The binder covers a strongly acidic surface on a DUF5629 domain-containing protein from Gammaproteobacteria. Helices rich in aspartate and glutamate lie beside strands and loops that offer backbone hydrogen bonds and some nonpolar side chains.

Target sequence: MTTQRYLLDELETADMLEIDGLHAWRFELNENLLDQADLAAEADQPFASEDWVLAVESLDGRTRREWRFSYNAVMEAEPQADGESWRLTTGEGAYQLRCLGAVSASGEDE

Starting binder, a nanobody (VHH): DVQLQASGGGSVQAGGSLRLSCVASQNFVFKRAAGWYRQVPGSQRERVALIYKGRTTYAGSVEGRFTISRDNAKNSIYLQMNNLKPEDSAVYYCRALFGIIYWGQGTQVTVSS

In silico complex, binder last:
């Protein structure tokens, strides 16, 4: 079975995010940019942008922390060996991101 | 400002059915990822159903019994819940992601044996 994972799809379906172990209080996707990317795909054209597509806010103690990631950074994100996290690299550094979804109540695995 | 209004909860006997509705105050809210979540006191909110890019997904515990649908003309999503079990008792929340995450207030579903 072929599975191509893209961070952007996980962001669009995530319940919450963790960035470098911090629980994101809030995150935002740039819908205008996503619409531009969709239009390019419909026209069979490549799309790249250094404009932000993901903004993340978290509280580190009493300090608000904010990150913005470009479309290119998100599309170039590398899935990690743990199968759960992604590595994003910018000019300011590398970051580990987890996209958290709802947990099934069935409890099937022993 | 964006508002999501969930409704359709109530009390029902096990084996019964309920249909939840969620209406958005703006027409863009349900254009992308949208879903239904539930929460019992003392537990984290769990995703029950999601609609994204024309596909639906469900928690294993409700698959085959619950159906999410979307009506863009009415700015609404729905959750049809059939063959309800006491374990389905919870507050149900609608949720949408468009730019940011929007949550509805919640509607109580109580299933008695």
């Amino acid at each position: 079975m072929t599975t191509q994972r893209y961070l952007l799809d996980e962001l669009e379906t995530a319940d919450m995010l963790e960035i470098d172990g911090l629980h994101a209080w809030r995150f935002e996707l740039n819908e205008n940019l996503l619409d531009q990317a969709d239009l390019a795909a419909e026209a069979d054209q490549p799309f790249a942008s250094e404009d932000w597509v993901l903004a993340v806010e978290s509280l580190d103690g009493r300090t608000r922390r904010e990150w913005r990631f470009s479309y290119n950074a998100v599309m170039e994100a590398e899935p990690q060996a743990d199968g759960e996290s992604w590595r994003l690299t910018t000019g300011e550094g590398a970051y580990q991101l987890r996209c958290l979804g709802a947990v099934s109540a069935s409890g099937e695995d022993e | 400002d964006v508002q999501l209004q969930a409704s359709g909860g109530g009390s029902v006997q096990a084996g019964g059915s309920l249909r939840l509705s969620c209406v958005a105050s703006q027409n863009f809210v349900f254009k992308r990822a949208a879903g239904w979540y539930r929460q019992v006191p003392g537990s984290q909110r769990e995703r029950v159903a999601l609609i994204y890019k024309g596909r639906t997904t469900y928690a294993g515990s409700v698959e085959g019994r619950f159906t999410i649908s979307r009506d863009n003309a009415k700015n609404s999503i729905y959750l049809q819940m059939n063959n309800l079990k006491p374990e389905d008792s919870a507050v149900y929340y609608c949720r949408a992601l468009f730019g940011i995450i929007y949550w509805g207030q919640g509607t109580q579903v109580t299933v008695s044996s």

All structures and outcomes here are model predictions, and experiments might tell a different story. Numbering runs sequentially along each chain, without an antibody scheme, and CDR1 to CDR3 are the binder's variable loops. Each round mutates the baseline, the best design so far.

## Round 1: CDR1 and CDR2

What happens when R32I and K53N remove two positive charges from the binder? The pair is predicted to weaken binding greatly. Binder R32 forms salt bridges with target E12, E31, D35 and D38, while binder K53 pairs with target D9. Neutral replacements cannot make these bridges, which may be why the variant finds no reliable pose.

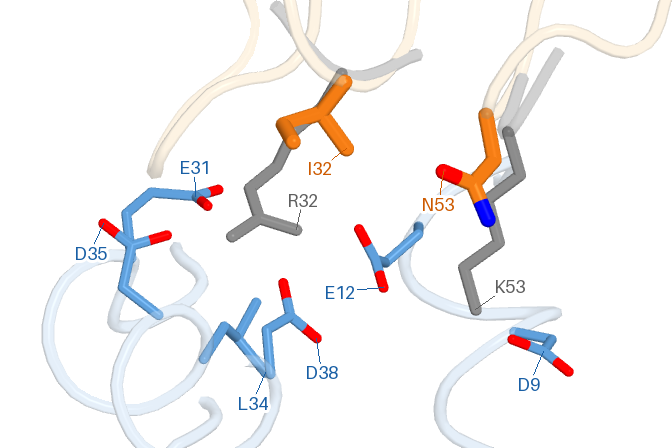
R32I and K53N are overlaid on the baseline pose, with old side chains gray, new ones orange and target residues, including D9, E12 and D35, blue. Only one of the repeated predictions is pictured each time, with dashes for its possible hydrogen bonds; some don't hold up in repeat predictions, and the text doesn't count them.

## Round 2: Position 99

Is there room in CDR3 for G99T? The calculation disfavors it. The backbone of binder G99 hydrogen-bonds to target E31 and to the backbone of target L29. Such a close approach may need glycine's small size or flexibility, and with threonine the binder's placement is uncertain.

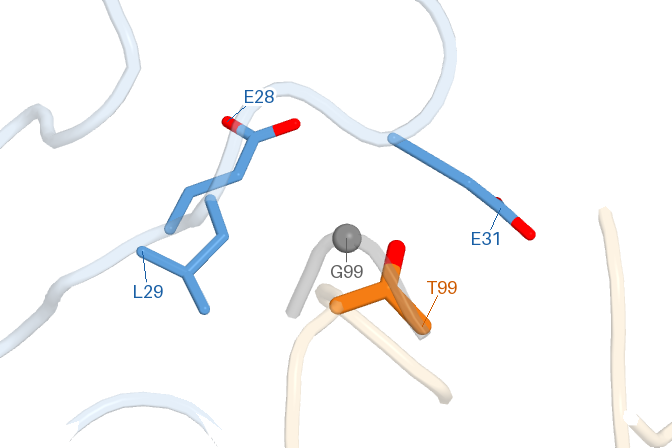
G99T is shown with target E28, L29 and E31.

## Round 3: Positions 52 and 99

Does an acidic surface welcome Y52R in CDR2, together with G99N? By the model, this variant is much less likely to bind. Binder Y52 hydrogen-bonds to target D9 and E12 and rests against E12 and T13. No dependable pose emerges, so the added charge apparently cannot make up for changing both tyrosine and glycine.

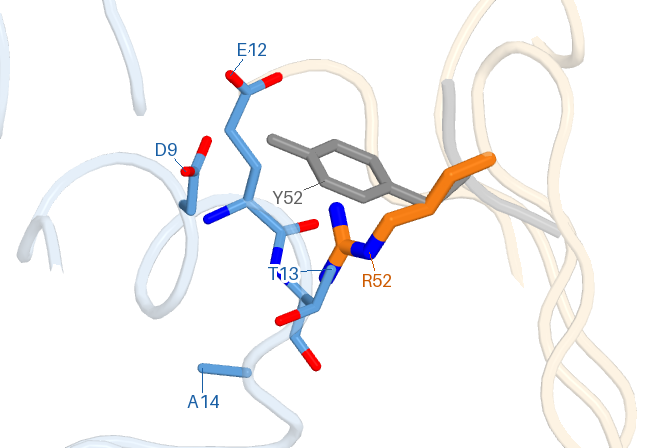
Y52R is laid onto the baseline pose near target D9, E12 and T13.

## Round 4: Two aromatic rings

Can leucine stand in for aromatic residues, through Y52L and F98L? Predicted binding weakens sharply, and no clear complex forms. Leucine lacks the hydroxyl of binder Y52 and the flat ring that binder F98 lays against target E31. Either loss could matter.

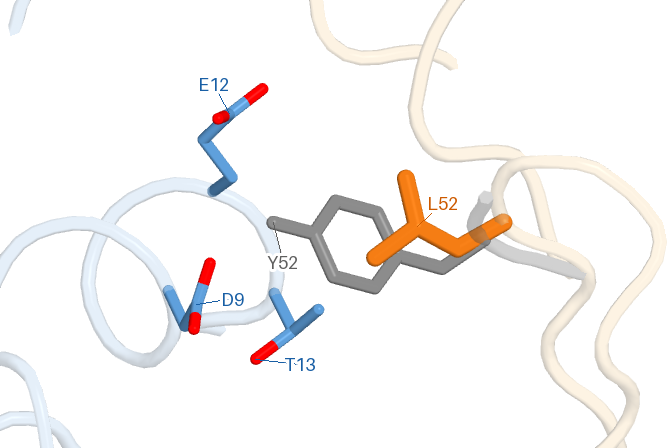
Y52L is superimposed on the baseline pose beside target D9, E12 and T13.

## Round 5: Positions 32 and 98

What about R32M with F98N? The calculation strongly disfavors them and cannot place the binder reliably. Methionine is long like arginine but brings no charge to the target's acidic helices, while asparagine offers less surface than phenylalanine to target E31.

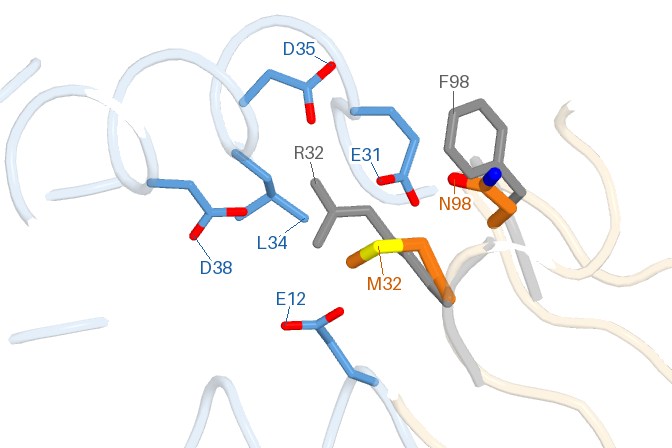
R32M and F98N are overlaid on the baseline pose with target E12, E31, D35 and D38.

## Round 6: Histidine at 99

Would a polar ring, introduced by G99H, suit CDR3? It is predicted to weaken binding greatly. Glycine's backbone bonds to target L29 and E31 give way to an uncertain pose, plausibly because the ring crowds the spot where the chains meet.

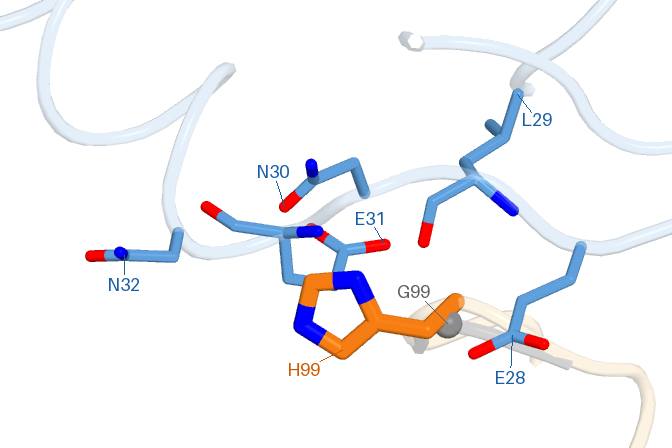
G99H is laid onto the baseline pose alongside target E28 through N32.

## Round 7: Leucine at 99

And if the side chain is nonpolar, as in G99L? The model again finds binding far less likely, with no settled pairing against target L29. Threonine, histidine and leucine each lose on their own, suggesting a need for space or backbone freedom regardless of polarity.

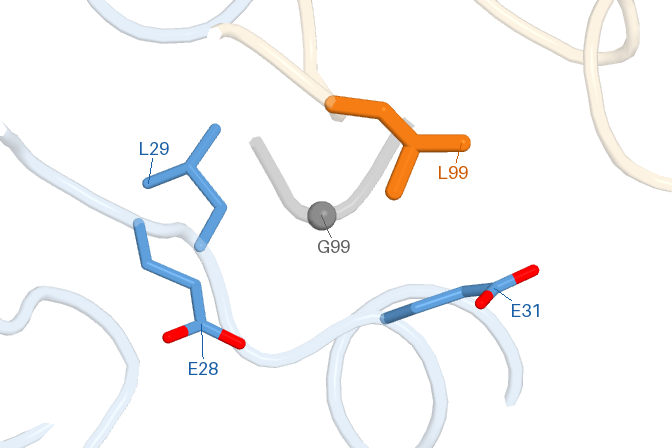
G99L appears beside target E28, L29 and E31.

## Round 8: Positions 50 and 98

How do L50D in CDR2 and F98P in CDR3 fare? Together they are heavily disfavored by the calculation. Binder L50 and F98 lie against target T13 and E31, respectively, whereas the variant has no trustworthy pose. Aspartate may be repelled by the acidic surface, and proline may distort the loop beside binder G99.

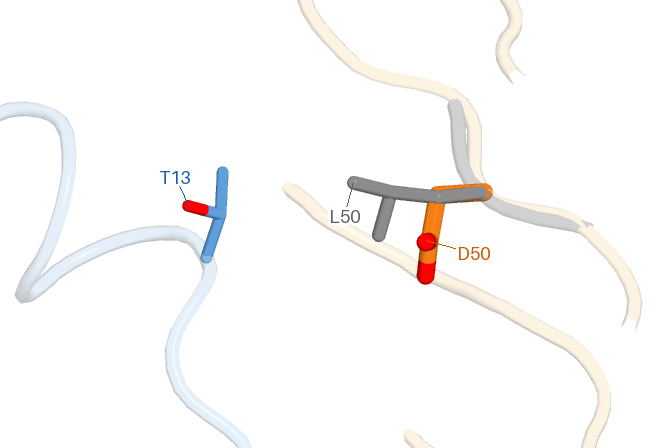
L50D is overlaid on the baseline pose next to target T13.

## Round 9: Positions 52 and 100

Does Y52L behave differently when paired with I100L? Predicted binding is again much weaker, and the pose is unresolved. Binder I100 touches target E28, and leucine is a conservative replacement. Losing the tyrosine's hydrogen bonds seems the likelier cause, though this pair cannot establish that.

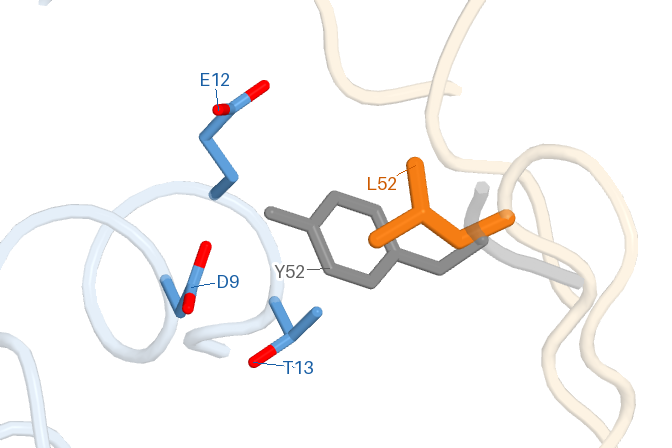
Y52L is placed on the baseline pose with target D9, E12 and T13.

## Round 10: Positions 95 and 98

What follows from R95L and F98H, both in CDR3? The design becomes far less likely to bind, by the model. Binder R95 forms a salt bridge with target D15 and a hydrogen bond to the backbone of target A14, which a leucine side chain cannot do. Histidine also alters the ring facing target E31, and no credible pose remains to help assign blame.

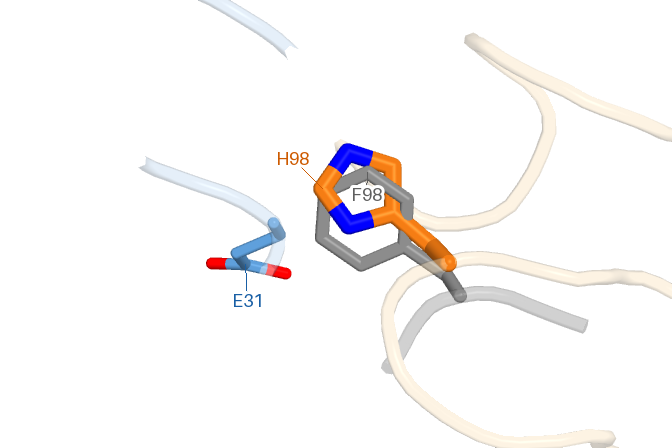
F98H is shown with target E31.

## Round 11: Positions 53, 98 and 100

Can the binder accommodate K53Y, F98Y and I100V at once? The calculation strongly disfavors the set, leaving its placement in doubt. K53Y removes the charge that pairs with target D9, while the others modestly reshape side chains touching target E31 and E28. Any of them could contribute.

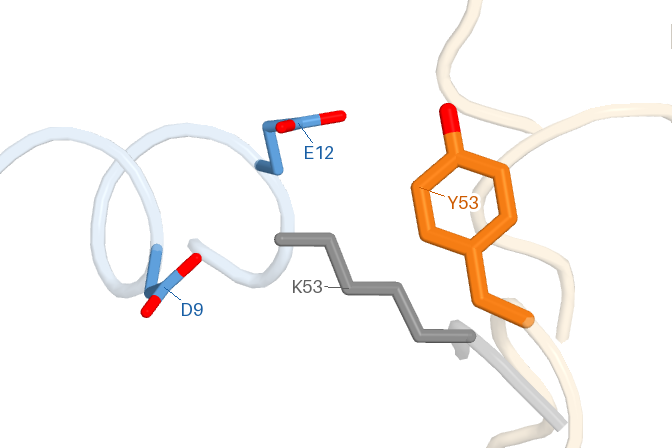
K53Y is superimposed on the baseline pose near target D9 and E12.

## Round 12: Position 97

What does L97H do in CDR3? It is predicted to strengthen binding greatly, and this variant replaces the starting design as the baseline. Binder L97 nestles against target E12, F27 and L29. Histidine keeps that packing and adds hydrogen bonds to the backbone of target L11 and E12. The gain probably comes from filling the same space while also satisfying polar groups.

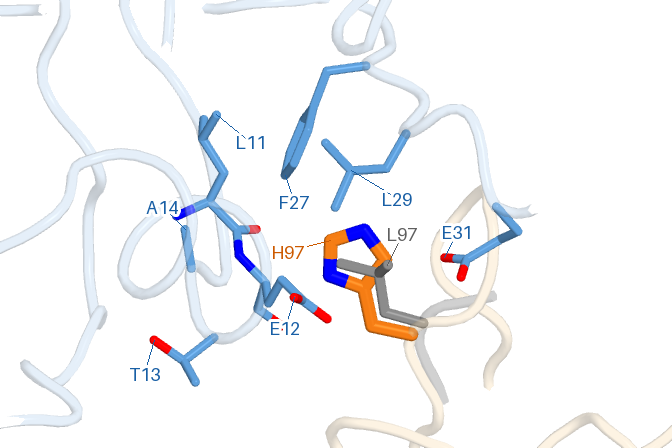
L97H is shown among target L11, E12, F27 and L29.

## Round 13: Position 52

With binder H97 in place, what does Y52L do alone? Modelled binding weakens sharply, with no convincing pose. In the baseline, the tyrosine hydrogen-bonds to target D9 and E12 and lies against both, as well as target T13. This round isolates its importance, although hydroxyl and ring are lost together.

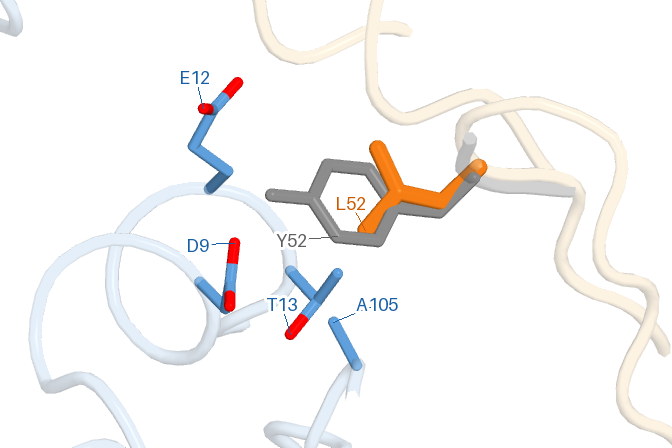
Y52L is laid onto the baseline pose with target D9, E12, T13 and A105.

## Round 14: Positions 52, 55 and 100

How does the combination of Y52V, R55H and I100L compare? It is strongly disfavored by the calculation, and its contacts cannot be read reliably. In the baseline, binder R55 in CDR2 touches target A105 and hydrogen-bonds to its backbone, while binder I100 meets target E28. Given the previous round, losing the tyrosine may be explanation enough.

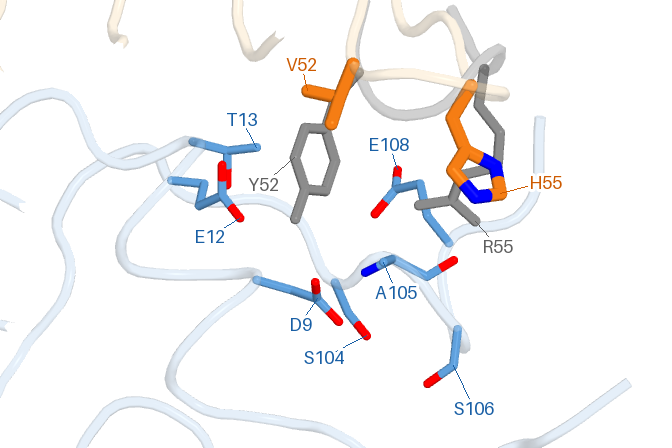
Y52V and R55H are overlaid on the baseline pose near target D9, E12, T13 and A105.

## Round 15: Two arginines

What if R55H comes with R95K? The model finds this design more likely to bind, and both mutations enter the baseline. Binder K95 keeps arginine's links to target D15 and the A14 backbone. Binder H55 has no lasting hold on target A105, and binder framework residue R47 loses its bonds to target T13 and D15. These contacts do not explain the gain.

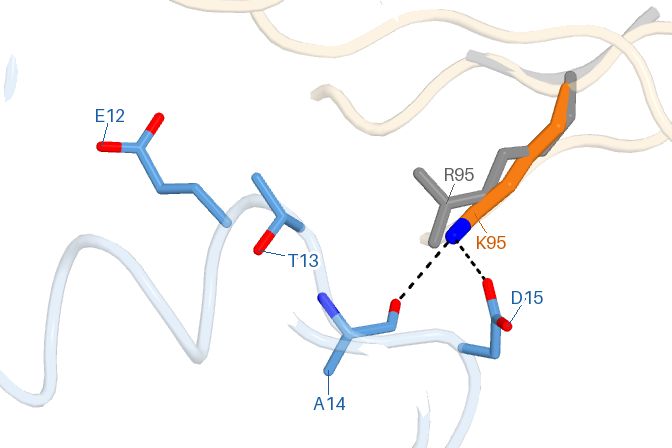
R95K appears with target E12, T13, A14 and D15.

## Round 16: Along CDR3

Where do K95R, H97R and I101V lead? They are predicted to strengthen binding, and all are carried forward. Binder R97 still lies against target E12 and F27, but hydrogen-bonds to the target backbone at F27 instead of L11 and E12. Its charge plausibly suits the acidic surroundings. Binder R95 keeps the bond to target A14 without the D15 salt bridge, and binder V101 gives up isoleucine's packing against target D15 and F27.

Elsewhere, binder R32 gains packing and a salt bridge with target E12 but leaves target L34. Binder A33 meets target T13, and binder Y52 loses its hydrogen bond to target E12. No single mutation can take the credit.

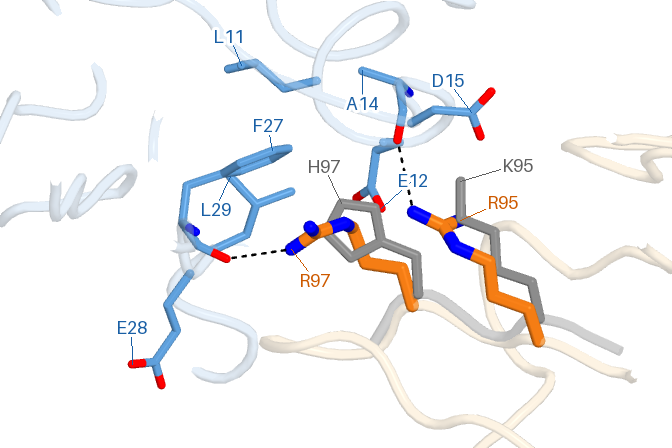
H97R and K95R are shown with target E12, A14, D15 and F27.

## Round 17: Three lysines

Do the lysines of Y52K, R95K and I100K suit this surface? By the model, binding becomes far less likely, and the binder adopts a different pose. Binder K52 bridges to target E12 and E31, replacing tyrosine's fit against target D9, E12 and T13. Binder K95 leaves target A14 for D35 and D38, and binder K100 loses touch with target E28. New salt bridges apparently cannot replace the earlier fit.

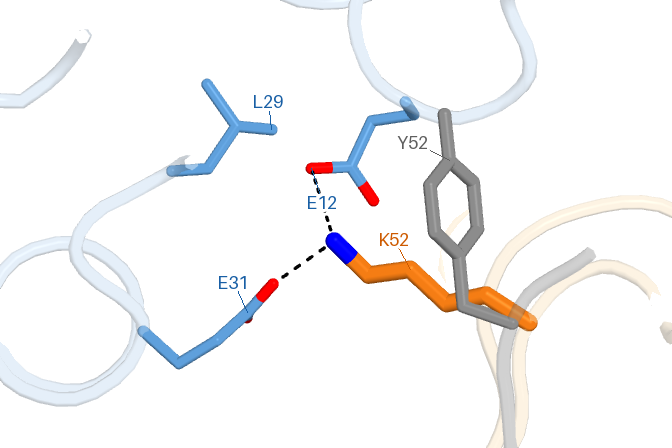
Y52K is shown near target E12, L29 and E31, with the old binder laid onto the new pose.

## Round 18: Across the three loops

What comes of F28N, H55R and R97K? The calculation disfavors them, so the baseline stands. Binder position 28 makes no persistent contact with the target, whether as phenylalanine or asparagine. Binder R55 trades histidine's glancing contact with target A105 for a hydrogen bond to the backbone of target S106. Binder K97 keeps arginine's contacts and adds target L29, while binder R32 shifts its packing from target E31 to L34. The contacts offer no clear reason for the loss.

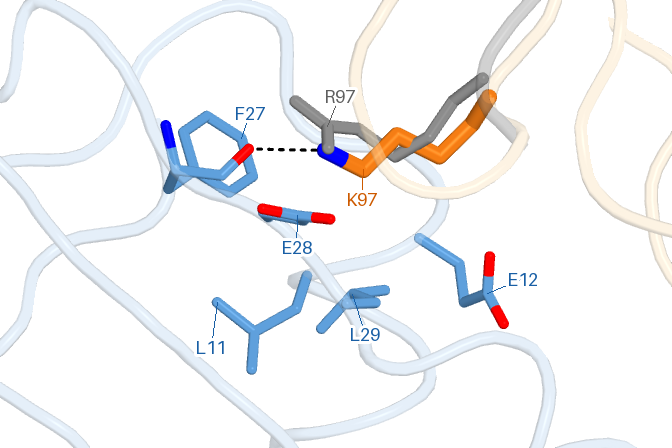
R97K is shown with target L11, E12, F27, E28 and L29.

## What this target wants

The best design comes from round 16 and is predicted to bind much more strongly than the start, in a confidently modelled pose. Its net mutations are R55H, L97R and I101V.

Final sequence: DVQLQASGGGSVQAGGSLRLSCVASQNFVFKRAAGWYRQVPGSQRERVALIYKGHTTYAGSVEGRFTISRDNAKNSIYLQMNNLKPEDSAVYYCRARFGIVYWGQGTQVTVSS

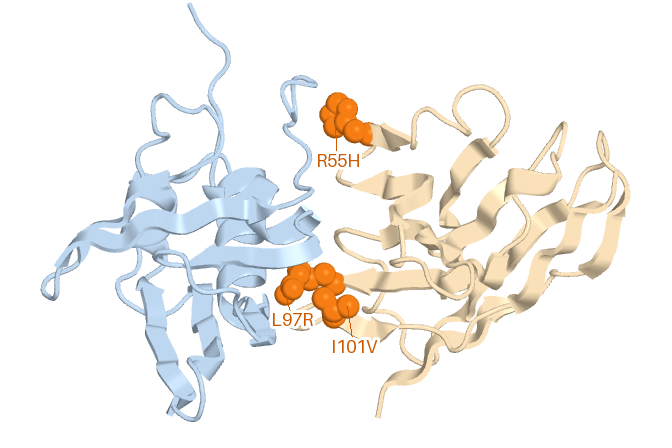
The final complex shows the target in pale blue and the binder in pale orange, with R55H, L97R and I101V as orange spheres.

The predictions favor positive charges placed to meet particular acids. Binder R32 engages target E12, E31, D35 and D38, while binder K31, R47 and K53 pair with target D35, D15 and D9, respectively. Binder position 95 reaches the target's A14 backbone with either arginine or lysine. At binder position 97, the model prefers a side chain that both packs against target E12 and F27 and hydrogen-bonds to nearby backbone, as histidine and arginine do.

The predictions also favor keeping tyrosine at binder position 52 and glycine at 99, each supported by single mutations. Binder L50, F98 and I100 supply packing, though they are changed only in combinations. The changes to avoid, by the model, are adding a side chain at 99, replacing Y52, stripping away salt-bridging charges, and adding positive charge at the expense of a close fit.